# Mutations in an antibody Fv against a ubiquitin-like domain-containing protein

The target is a ubiquitin-like domain-containing protein from sordariomyceta.

Target sequence: MSGSDENGSPGSAPSKPEEAQQTEHLNIKVTDNNNEVFFKIKRTTQLKKLMDAFCERQGKAPSSVRFLFDGSRVQATDSPDTLDMQDGDTLEVHQEQIGGSA

Starting Fv, numbered sequentially along each chain: VH: EVQLVQSGAEVKKPGSSVKVSCKASGGTFNDYDISWVRQAPGQGLEWMGVISPGYGLFNYAQKFQGRVTITADESTSTAYMELSSLRSEDTAVYYCARRPHGRSGFDYWGQGTLVTVSS VL: NFMLTQPHSVSESPGKTVTISCTRSSGSITSRPVQWYQQRPGSAPTTVIYEDSKRLSGVPDRFSGSIDSSSNSASLTISGLKTEDEADYYCQSYGGSNTYAVFGGGTKLTVL

Predicted structure:
Amino acid sequence: MSGSDENGSPGSAPSKPEEAQQTEHLNIKVTDNNNEVFFKIKRTTQLKKLMDAFCERQGKAPSSVRFLFDGSRVQATDSPDTLDMQDGDTLEVHQEQIGGSA
Amino acid sequence: EVQLVQSGAEVKKPGSSVKVSCKASGGTFNDYDISWVRQAPGQGLEWMGVISPGYGLFNYAQKFQGRVTITADESTSTAYMELSSLRSEDTAVYYCARRPHGRSGFDYWGQGTLVTVSS
Amino acid sequence: NFMLTQPHSVSESPGKTVTISCTRSSGSITSRPVQWYQQRPGSAPTTVIYEDSKRLSGVPDRFSGSIDSSSNSASLTISGLKTEDEADYYCQSYGGSNTYAVFGGGTKLTVL
């Protein structure tokens, strides 16, 4: 259950969906074609957190790479919800263009 | 003071599973990665996998893919390693070790948990 | 991936200096940082050196780490050897881009 119940729910709707006893999470794969790292995060988590964690582990400045979902650049304020991601989805990591990063 | 306290020794039969706990105290749980490293009798150290609870990041060594699951409970500052389909060659001391975010290497190790797999 | 090769054993007298080598089989030793751990018999490892040459808090300054790119190796040097330094020593670095920790095979240091 990803938050509050519907207030005043008219149909005695179930208070607990079958699949969610705890906060809803997604498994996301991050790849640069040579290596893979996995994240299990809430649908509401800003992807900046994931991107920062990946860069920290790789020893890369965040400005030296870009992350793509379905070919489009992921913004720091995006979340799995804003990108309509599903469990098992992949983010691709690419080098930034020369001259555009430090 | 930083401490990593692991659960006690276990004796298991082949084909079963084991779940080892690692409770962290001192510092902020989400500022560290927790790795699991094992050491068979008379052998060296072998990395099994990692979890970063604050980031939700995890990864496993290829050798253990499909048999190992590493989890964490932020509310208790505890990491877990579960190894399934145990064999005699899984007999080892299992260590947890932590890496502070922003630097390399483990700074503290748990005391180790002996898992013995025998008929 | 790569291996880190250490001598199986080294020995030296109290008060002398010993160097333990850690040679990387493929890729550059400088591509990822090197750590050193000490393990006394029956005990968990403890960290001595991290990030090539930095000592963990509380580690005596007679322990030092270094990198030699020409031999593609890292070294742990212990000067003024004491009997309490007798232990197994492991080097460690990272393989790939996903936090894959690679350990050397370990070196048994005997202080005679």
């Amino acid at each position: 259950m990803s938050g509050s119940d519907e207030n005043g729910s008219p149909g005695s709707a179930p208070s607990k969906p079958e699949e969610a006893q705890q906060t809803e999470h997604l498994n996301i794969k991050v790849t640069d074609n040579n290596n893979e790292v996995f994240f299990k995060i809430k649908r509401t988590t800003q992807l900046k957190k994931l991107m920062d964690a990946f860069c920290e582990r790789q020893g890369k400045a965040p400005s030296s790479v870009r992350f793509l979902f379905d070919g489009s650049r992921v913004q720091a304020t995006d979340s799995p919800d804003t990108l309509d991601m599903q469990d098992g989805d992949t983010l691709e990591v690419h080098q930034e263009q020369i001259g555009g990063s430090a | 003071e930083v401490q990593l306290v692991q659960s006690g020794a276990e004796v298991k039969k082949p084909g079963s599973s084991v779940k080892v706990s690692c409770k962290a105290s001192g510092g902020t749980f989400n500022d560290y990665d927790i790795s699991w490293v094992r050491q068979a009798p008379g052998q060296g150290l072998e990395w099994m996998g990692v979890i970063s609870p604050g980031y939700g990041l995890f990864n496993y060594a290829q050798k253990f893919q499909g048999r190992v699951t590493i989890t964490a409970d932020e509310s208790t500052s505890t990491a877990y390693m579960e190894l399934s389909s145990l064999r005699s060659e899984d007999t080892a001391v299992y260590y947890c070790a932590r890496r502070p975010h922003g630097r390399s290497g483990f700074d503290y190790w748990g005391q180790g948990t002996l898992v013995t797999v025998s008929s | 991936n790569f291996m880190l090769t250490q001598p199986h054993s080294v020995s030296e007298s109290p008060g002398k200096t010993v160097t333990i080598s850690c040679t990387r089989s493929s890729g550059s030793i400088t591509s990822r940082p090197v750590q050193w751990y000490q393990q006394r018999p029956g005990s968990a490892p403890t960290t001595v050196i991290y990030e090539d040459s930095k000592r963990l808090s509380g580690v005596p300054d007679r322990f030092s780490g270094s990198i030699d790119s020409s031999s593609n190796s890292a070294s742990l040097t212990i000067s003024g050897l004491k009997t309490e330094d007798e232990a197994d020593y492991y080097c460690q670095s990272y393989g790939g881009s996903n936090t894959y920790a690679v350990f050397g095979g370990g070196t048994k240091l005997t202080v005679l």

All structures and outcomes here are computed predictions, and none has been tested experimentally.

## Trial 1: heavy Arg99Tyr

Consider heavy Arg99Tyr, which replaces a CDR-H3 arginine that forms a salt bridge with target Glu56 and lies near the like charge of target Arg57. Relative to the starting design, predicted affinity is sharply lowered, so the start remains the current lead.

The variant cannot be placed reliably on the target. Tyrosine removes the positive charge, and the salt bridge probably matters more than any relief from repulsion.

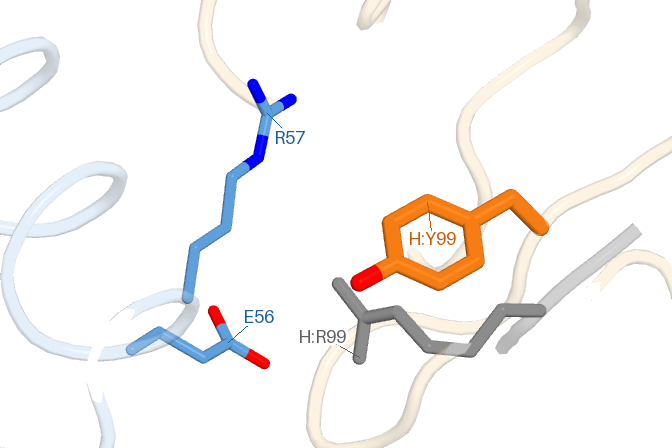
Heavy Arg99Tyr, with the old side chain in gray, the new one in orange, and target Glu56 and Arg57 in blue. Here and below, any dashes link polar atoms that lie close in one sampled model; the text counts only contacts that most of the models share.

## Trial 2: heavy Asp33Glu and Ser52Thr

Heavy Asp33Glu lengthens a CDR-H1 side chain that forms a salt bridge with target Arg57, while heavy Ser52Thr alters a CDR-H2 residue with no stable target contact. Predicted binding after these mutations is worse than that of the current lead, and both are dropped.

Neither new residue holds a contact, and the pose shifts. Heavy Leu57 gains target Ile41 but leaves Arg57, heavy Tyr55 leaves target Ala53, and heavy Gly56 loses its backbone hydrogen bond with target Lys40. The salt bridge may need the shorter reach of aspartate, although the threonine could also be responsible.

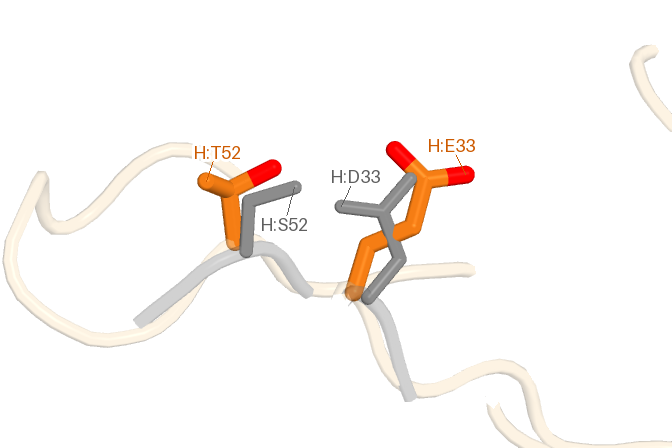
Heavy Asp33Glu and Ser52Thr, with the old binder laid onto the new pose.

## Trial 3: heavy His101Lys

Heavy His101Lys changes a CDR-H3 residue that only grazes target Glu56. Once lysine is introduced, the Fv is predicted to bind more loosely than the current lead, which is retained.

Lysine likewise only grazes target Glu56 and forms no salt bridge. Heavy Arg99 now rests against target Arg57, and light Asn98 replaces light Arg32 in hydrogen bonding to that residue. An unpaired positive charge near these arginines may account for the loss.

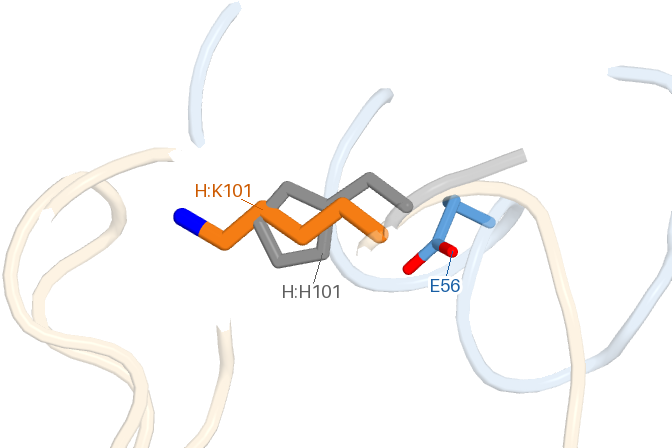
Heavy His101Lys beside target Glu56.

## Trial 4: heavy Leu57Ile

The mutation is heavy Leu57Ile, at a CDR-H2 residue that lies against target Val37, Phe39 and Arg57. Predicted affinity for the target: greatly worsened. The current lead keeps its leucine.

No dependable bound arrangement emerges. Isoleucine has the same size as leucine but branches closer to the backbone, which may fit poorly between the target's strand and helix.

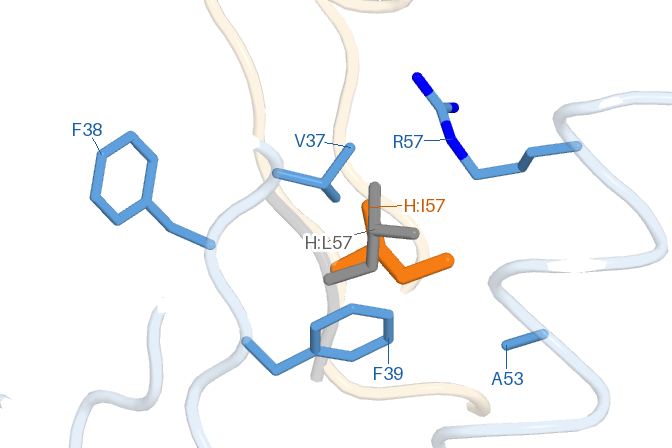
Heavy Leu57Ile among target Val37, Phe38, Phe39, Ala53 and Arg57.

## Trial 5: light Asn98His

Light Asn98His alters a CDR-L3 residue in marginal contact with target Glu36, Val37 and Gln58. With histidine in place, predicted binding stays about level, and the current lead is unchanged.

Histidine settles against target Arg57, while light Arg32 loses its hydrogen bond to that residue's backbone. The gain and loss may roughly cancel.

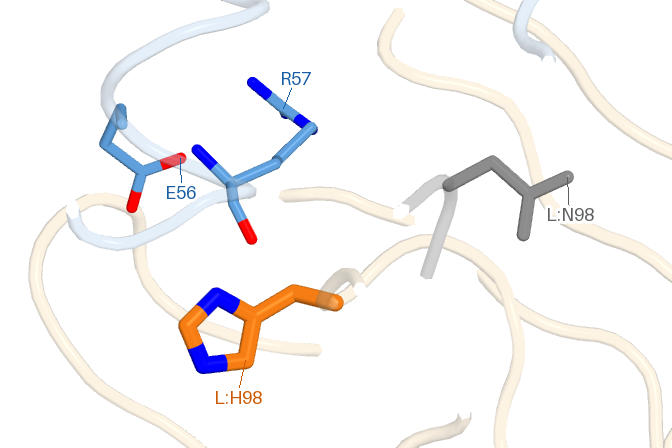
Light Asn98His near target Glu56 and Arg57, with the old binder laid onto the new pose.

## Trial 6: light Tyr100Gln

Light Tyr100Gln replaces a CDR-L3 aromatic residue that has no persistent contact with the target. The Fv bearing it is predicted to engage the target more tightly than the current lead does, and it becomes the new lead.

Glutamine makes no lasting contact either, but light Asn98 takes over from light Arg32 in hydrogen bonding to target Arg57. The smaller side chain may help indirectly by letting the loop settle differently. The same exchange accompanied a loss in trial 3, however, so it cannot alone explain the gain.

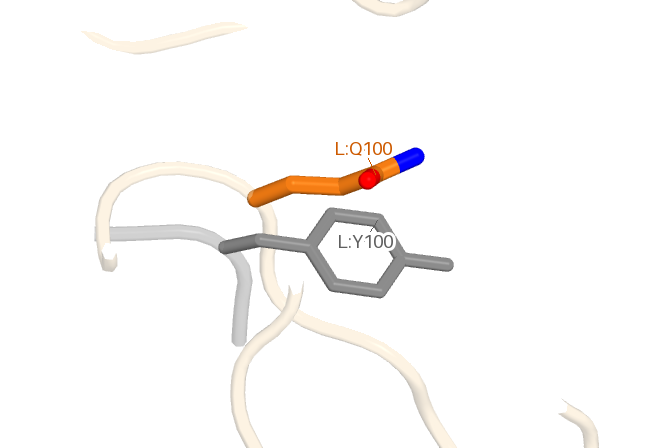
The old and new side chains of light Tyr100Gln.

## Trial 7: heavy Leu57Val and Asn59Leu

Consider heavy Leu57Val together with heavy Asn59Leu. The original leucine touches target Val37, Phe39 and Arg57, and the asparagine hydrogen bonds to the backbone of target Glu36. Relative to the current lead, predicted affinity is lowered, and neither mutation is kept.

Heavy Val57 retains target Phe39 and Arg57 but misses Val37, and heavy Leu59 trades the hydrogen bond for contact with target Phe38. Heavy Phe58 and light Thr99 gain contacts, while light Asn98 loses its backbone bond to target Arg57. As in trial 4, branching near the backbone may be unfavorable, but this pair does not isolate the cause.

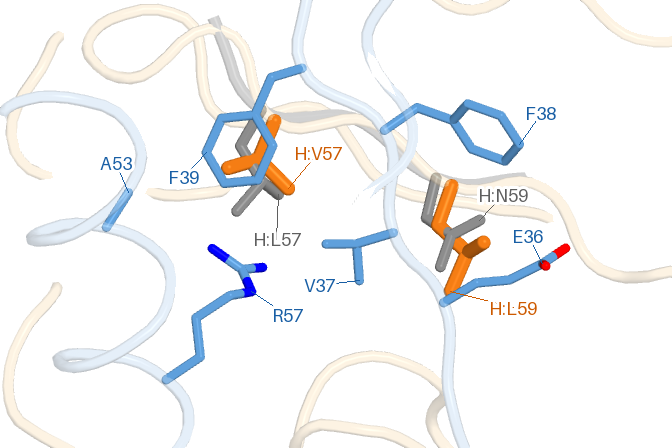
Heavy Leu57Val and Asn59Leu with target Glu36 to Phe39, Ala53 and Arg57.

## Trial 8: light Asn98Trp

Light Asn98Trp replaces an asparagine that now both touches and hydrogen bonds to target Arg57. Predicted binding after this mutation is on par with that of the current lead, which stays.

Tryptophan keeps a backbone hydrogen bond to target Arg57 and leans on Gln58. Light Ser97 loses its bond to target Gln58, and heavy Tyr55 and Leu57 part from target Lys49 and Arg57, respectively. The position appears to accept bulk without a net benefit.

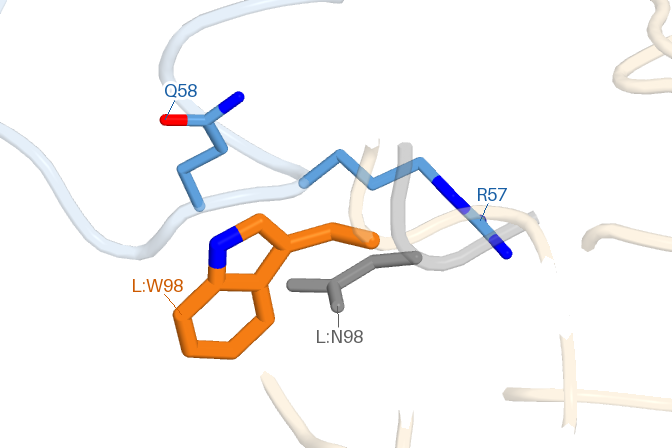
Light Asn98Trp beside target Arg57 and Gln58.

## Trial 9: light Thr99Tyr

Light Thr99Tyr enlarges a CDR-L3 residue that sits against target Arg57. Once tyrosine is introduced, the Fv is expected to bind far more loosely than the current lead, and the mutation is discarded.

Tyrosine still touches target Arg57 and adds a backbone hydrogen bond to it. However, heavy Tyr55 loses target Lys49, and light Ser97 loses its bond to target Gln58. Both losses also occur in trial 8 without a net penalty, so the contacts do not explain the large drop. The ring may be too bulky here.

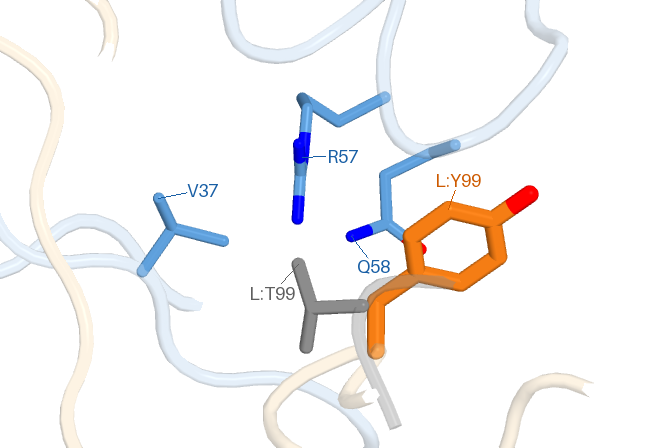
Light Thr99Tyr with target Val37, Arg57 and Gln58.

## Trial 10: heavy Phe58Tyr

The mutation is heavy Phe58Tyr, at a CDR-H2 residue that pairs backbone to backbone with target Phe38 and contacts Phe38, Phe39 and Lys40. Predicted affinity for the target: improved. This variant becomes the current lead.

Tyrosine preserves the backbone pairing and the contacts with both target phenylalanines, gives up Lys40, and adds a hydrogen bond to target Asn27. The gain probably comes from the hydroxyl reaching a polar partner while the ring keeps its place.

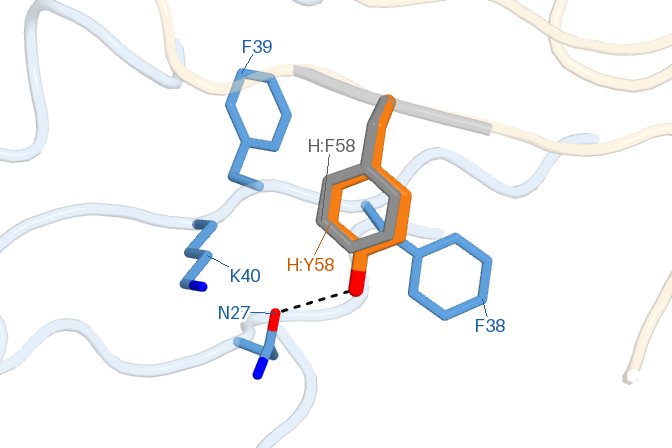
Heavy Phe58Tyr with target Asn27, Phe38, Phe39 and Lys40.

## Trial 11: heavy Tyr58Trp and light Asn98Glu

Heavy Tyr58Trp replaces the tyrosine that engages target Asn27, Phe38 and Phe39. Light Asn98Glu changes a residue that touches target Arg57 and bonds to it through the backbone. With both in place, predicted binding falls steeply, and the current lead stands.

Tryptophan keeps target Phe38 but loses Asn27 and Phe39, while glutamate reproduces the asparagine's contacts without adding a salt bridge. Among other changes, heavy Gly54 and Tyr55 release target Lys49, and the tyrosine engages target Glu56. The larger ring may unsettle CDR-H2, though the glutamate's share cannot be separated.

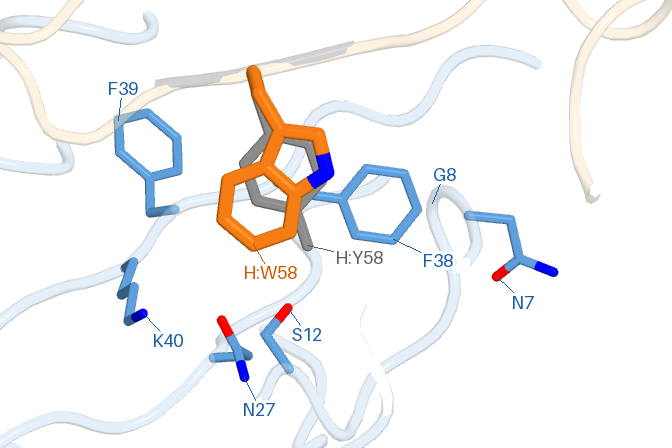
Heavy Tyr58Trp with target residues including Asn27 and Phe38 to Lys40, the old binder laid onto the new pose.

## Trial 12: heavy Gly56Tyr

Heavy Gly56Tyr adds a large side chain where CDR-H2 pairs with the backbone of target Lys40. The Fv bearing it is predicted to engage the target less tightly than the current lead does, so glycine stays.

Tyrosine keeps the backbone bond and reaches target Ile41, but the pose shifts. Although other contacts form, heavy Gly54 and Tyr55 lose target Lys49, and heavy Leu57 loses target Arg57. Glycine probably lets the loop lie against the strand and helix in a way that a bulky residue disturbs.

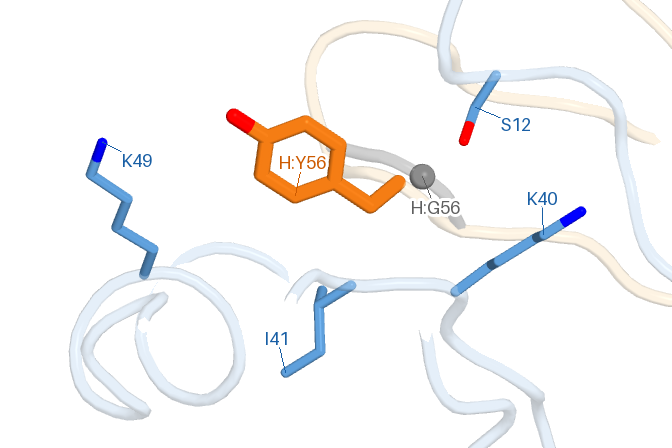
Heavy Gly56Tyr with target Ser12, Lys40, Ile41 and Lys49, the old binder laid onto the new pose.

## Trial 13: heavy Tyr55Phe

Consider heavy Tyr55Phe, which removes the hydroxyl from a CDR-H2 ring resting on Lys49 and Ala53 of the target helix. Relative to the current lead, predicted affinity is lowered, and the mutation is not kept.

Phenylalanine touches the same residues, and no other contact changes. The modelled interface offers no clear reason for the loss.

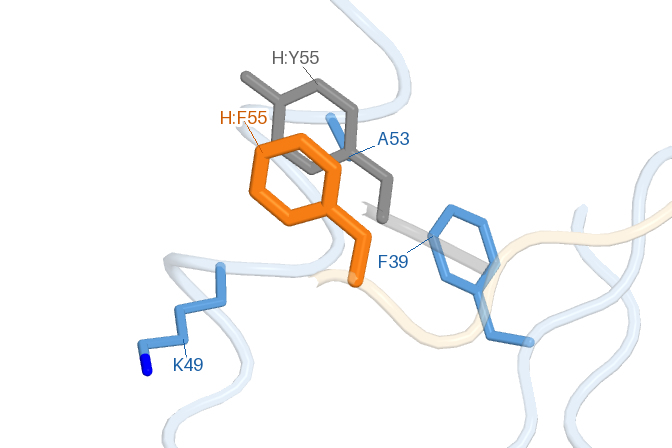
Heavy Tyr55Phe with target Phe39, Lys49 and Ala53.

## Trial 14: heavy Tyr55Ile and light Asn98Val

Heavy Tyr55Ile replaces the same ring over target Lys49 and Ala53, and light Asn98Val replaces the asparagine against target Arg57. Predicted binding after these mutations is better than that of the current lead, and both are carried forward.

Isoleucine keeps the ring's contacts and adds target Phe39 and Leu50. Valine lies against target Arg57 and pairs with its backbone. Heavy Ser52 and His101 gain hydrogen bonds to that arginine, and heavy Asn59 exchanges its bond to target Glu36 for contact with Val37. Heavy Gly54 releases target Lys49, and light Ser97 leaves target Asn35.

A compact aliphatic side chain may fit the hydrophobic patch between strand and helix better than either aromatic ring. Neither mutation is tested alone, so the gain belongs to the pair.

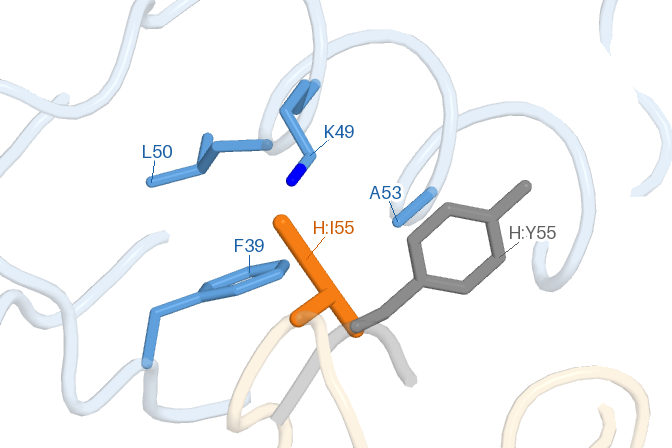
Heavy Tyr55Ile with target Phe39, Lys49, Leu50 and Ala53.

## Trial 15: light Ser97Asn

Light Ser97Asn lengthens a CDR-L3 residue that touches target Gln58. Once asparagine is introduced, the Fv is predicted to bind much as before, and the current lead is retained.

Asparagine adds a hydrogen bond to target Gln58, and heavy Asn59 regains its bond to the backbone of target Glu36. These bonds may do little more than replace ones made with water.

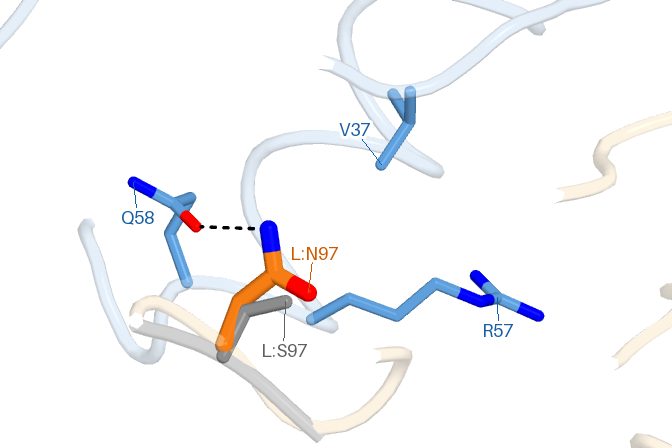
Light Ser97Asn with target Val37, Arg57 and Gln58.

## Trial 16: light Gly96Ala

The mutation is light Gly96Ala, at a CDR-L3 residue that only brushes target Asn35 and Gln58. Predicted affinity for the target: roughly maintained. The current lead keeps its glycine.

Alanine rests against target Asn35. A methyl group on this polar surface probably buries too little to matter.

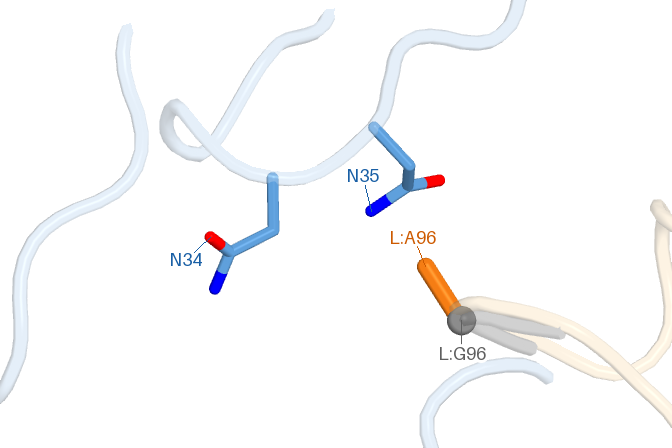
Light Gly96Ala beside target Asn34 and Asn35.

## Heavy Tyr55Ile and Phe58Tyr with light Asn98Val and Tyr100Gln

The best design overall is the lead from trial 14, which carries these four mutations. It is predicted to bind far better than the starting Fv, and its interface is modelled with confidence.

Final sequence: VH: EVQLVQSGAEVKKPGSSVKVSCKASGGTFNDYDISWVRQAPGQGLEWMGVISPGIGLYNYAQKFQGRVTITADESTSTAYMELSSLRSEDTAVYYCARRPHGRSGFDYWGQGTLVTVSS VL: NFMLTQPHSVSESPGKTVTISCTRSSGSITSRPVQWYQQRPGSAPTTVIYEDSKRLSGVPDRFSGSIDSSSNSASLTISGLKTEDEADYYCQSYGGSVTQAVFGGGTKLTVL

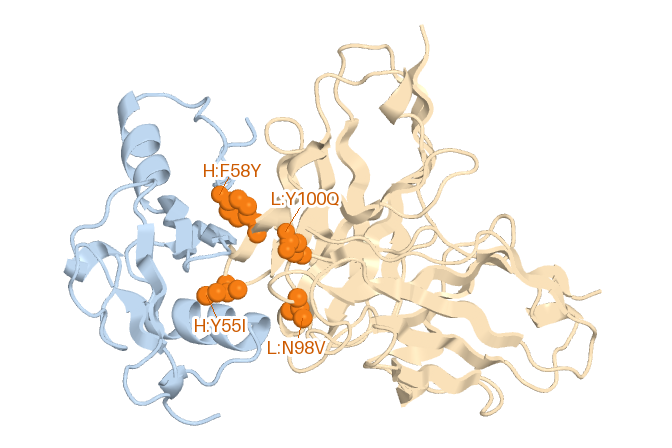
The whole final complex, with the target in pale blue, the Fv in pale orange and the mutated side chains as orange spheres.

## What the predictions favor

The predictions favor a CDR-H2 that pairs with the target strand at Phe38 and Lys40 while covering the hydrophobic surface beside the helix. The preferred residues are glycine at heavy 56, leucine at heavy 57 and tyrosine at heavy 58, whose hydroxyl can reach target Asn27. Isoleucine at heavy 55 extends the packing to target Phe39 and Leu50, and is favored at least in combination with light Val98.

On the target helix, Glu56 and Arg57 call for the opposite charges of heavy Arg99 and Asp33, respectively. Target Arg57 is further held by hydrogen bonds from heavy Ser52 and His101 and by light Val98 and the compact light Thr99. Glutamine is preferred to tyrosine at light 100 despite making no stable contact, and light 96 to 98 tolerate the single substitutions tried.

The predictions argue against disturbing either salt bridge, branching near the backbone at heavy 57, and placing a large ring at heavy 56 or light 99. They also disfavor phenylalanine at heavy 55, lysine at heavy 101, and heavy Trp58 paired with light Glu98.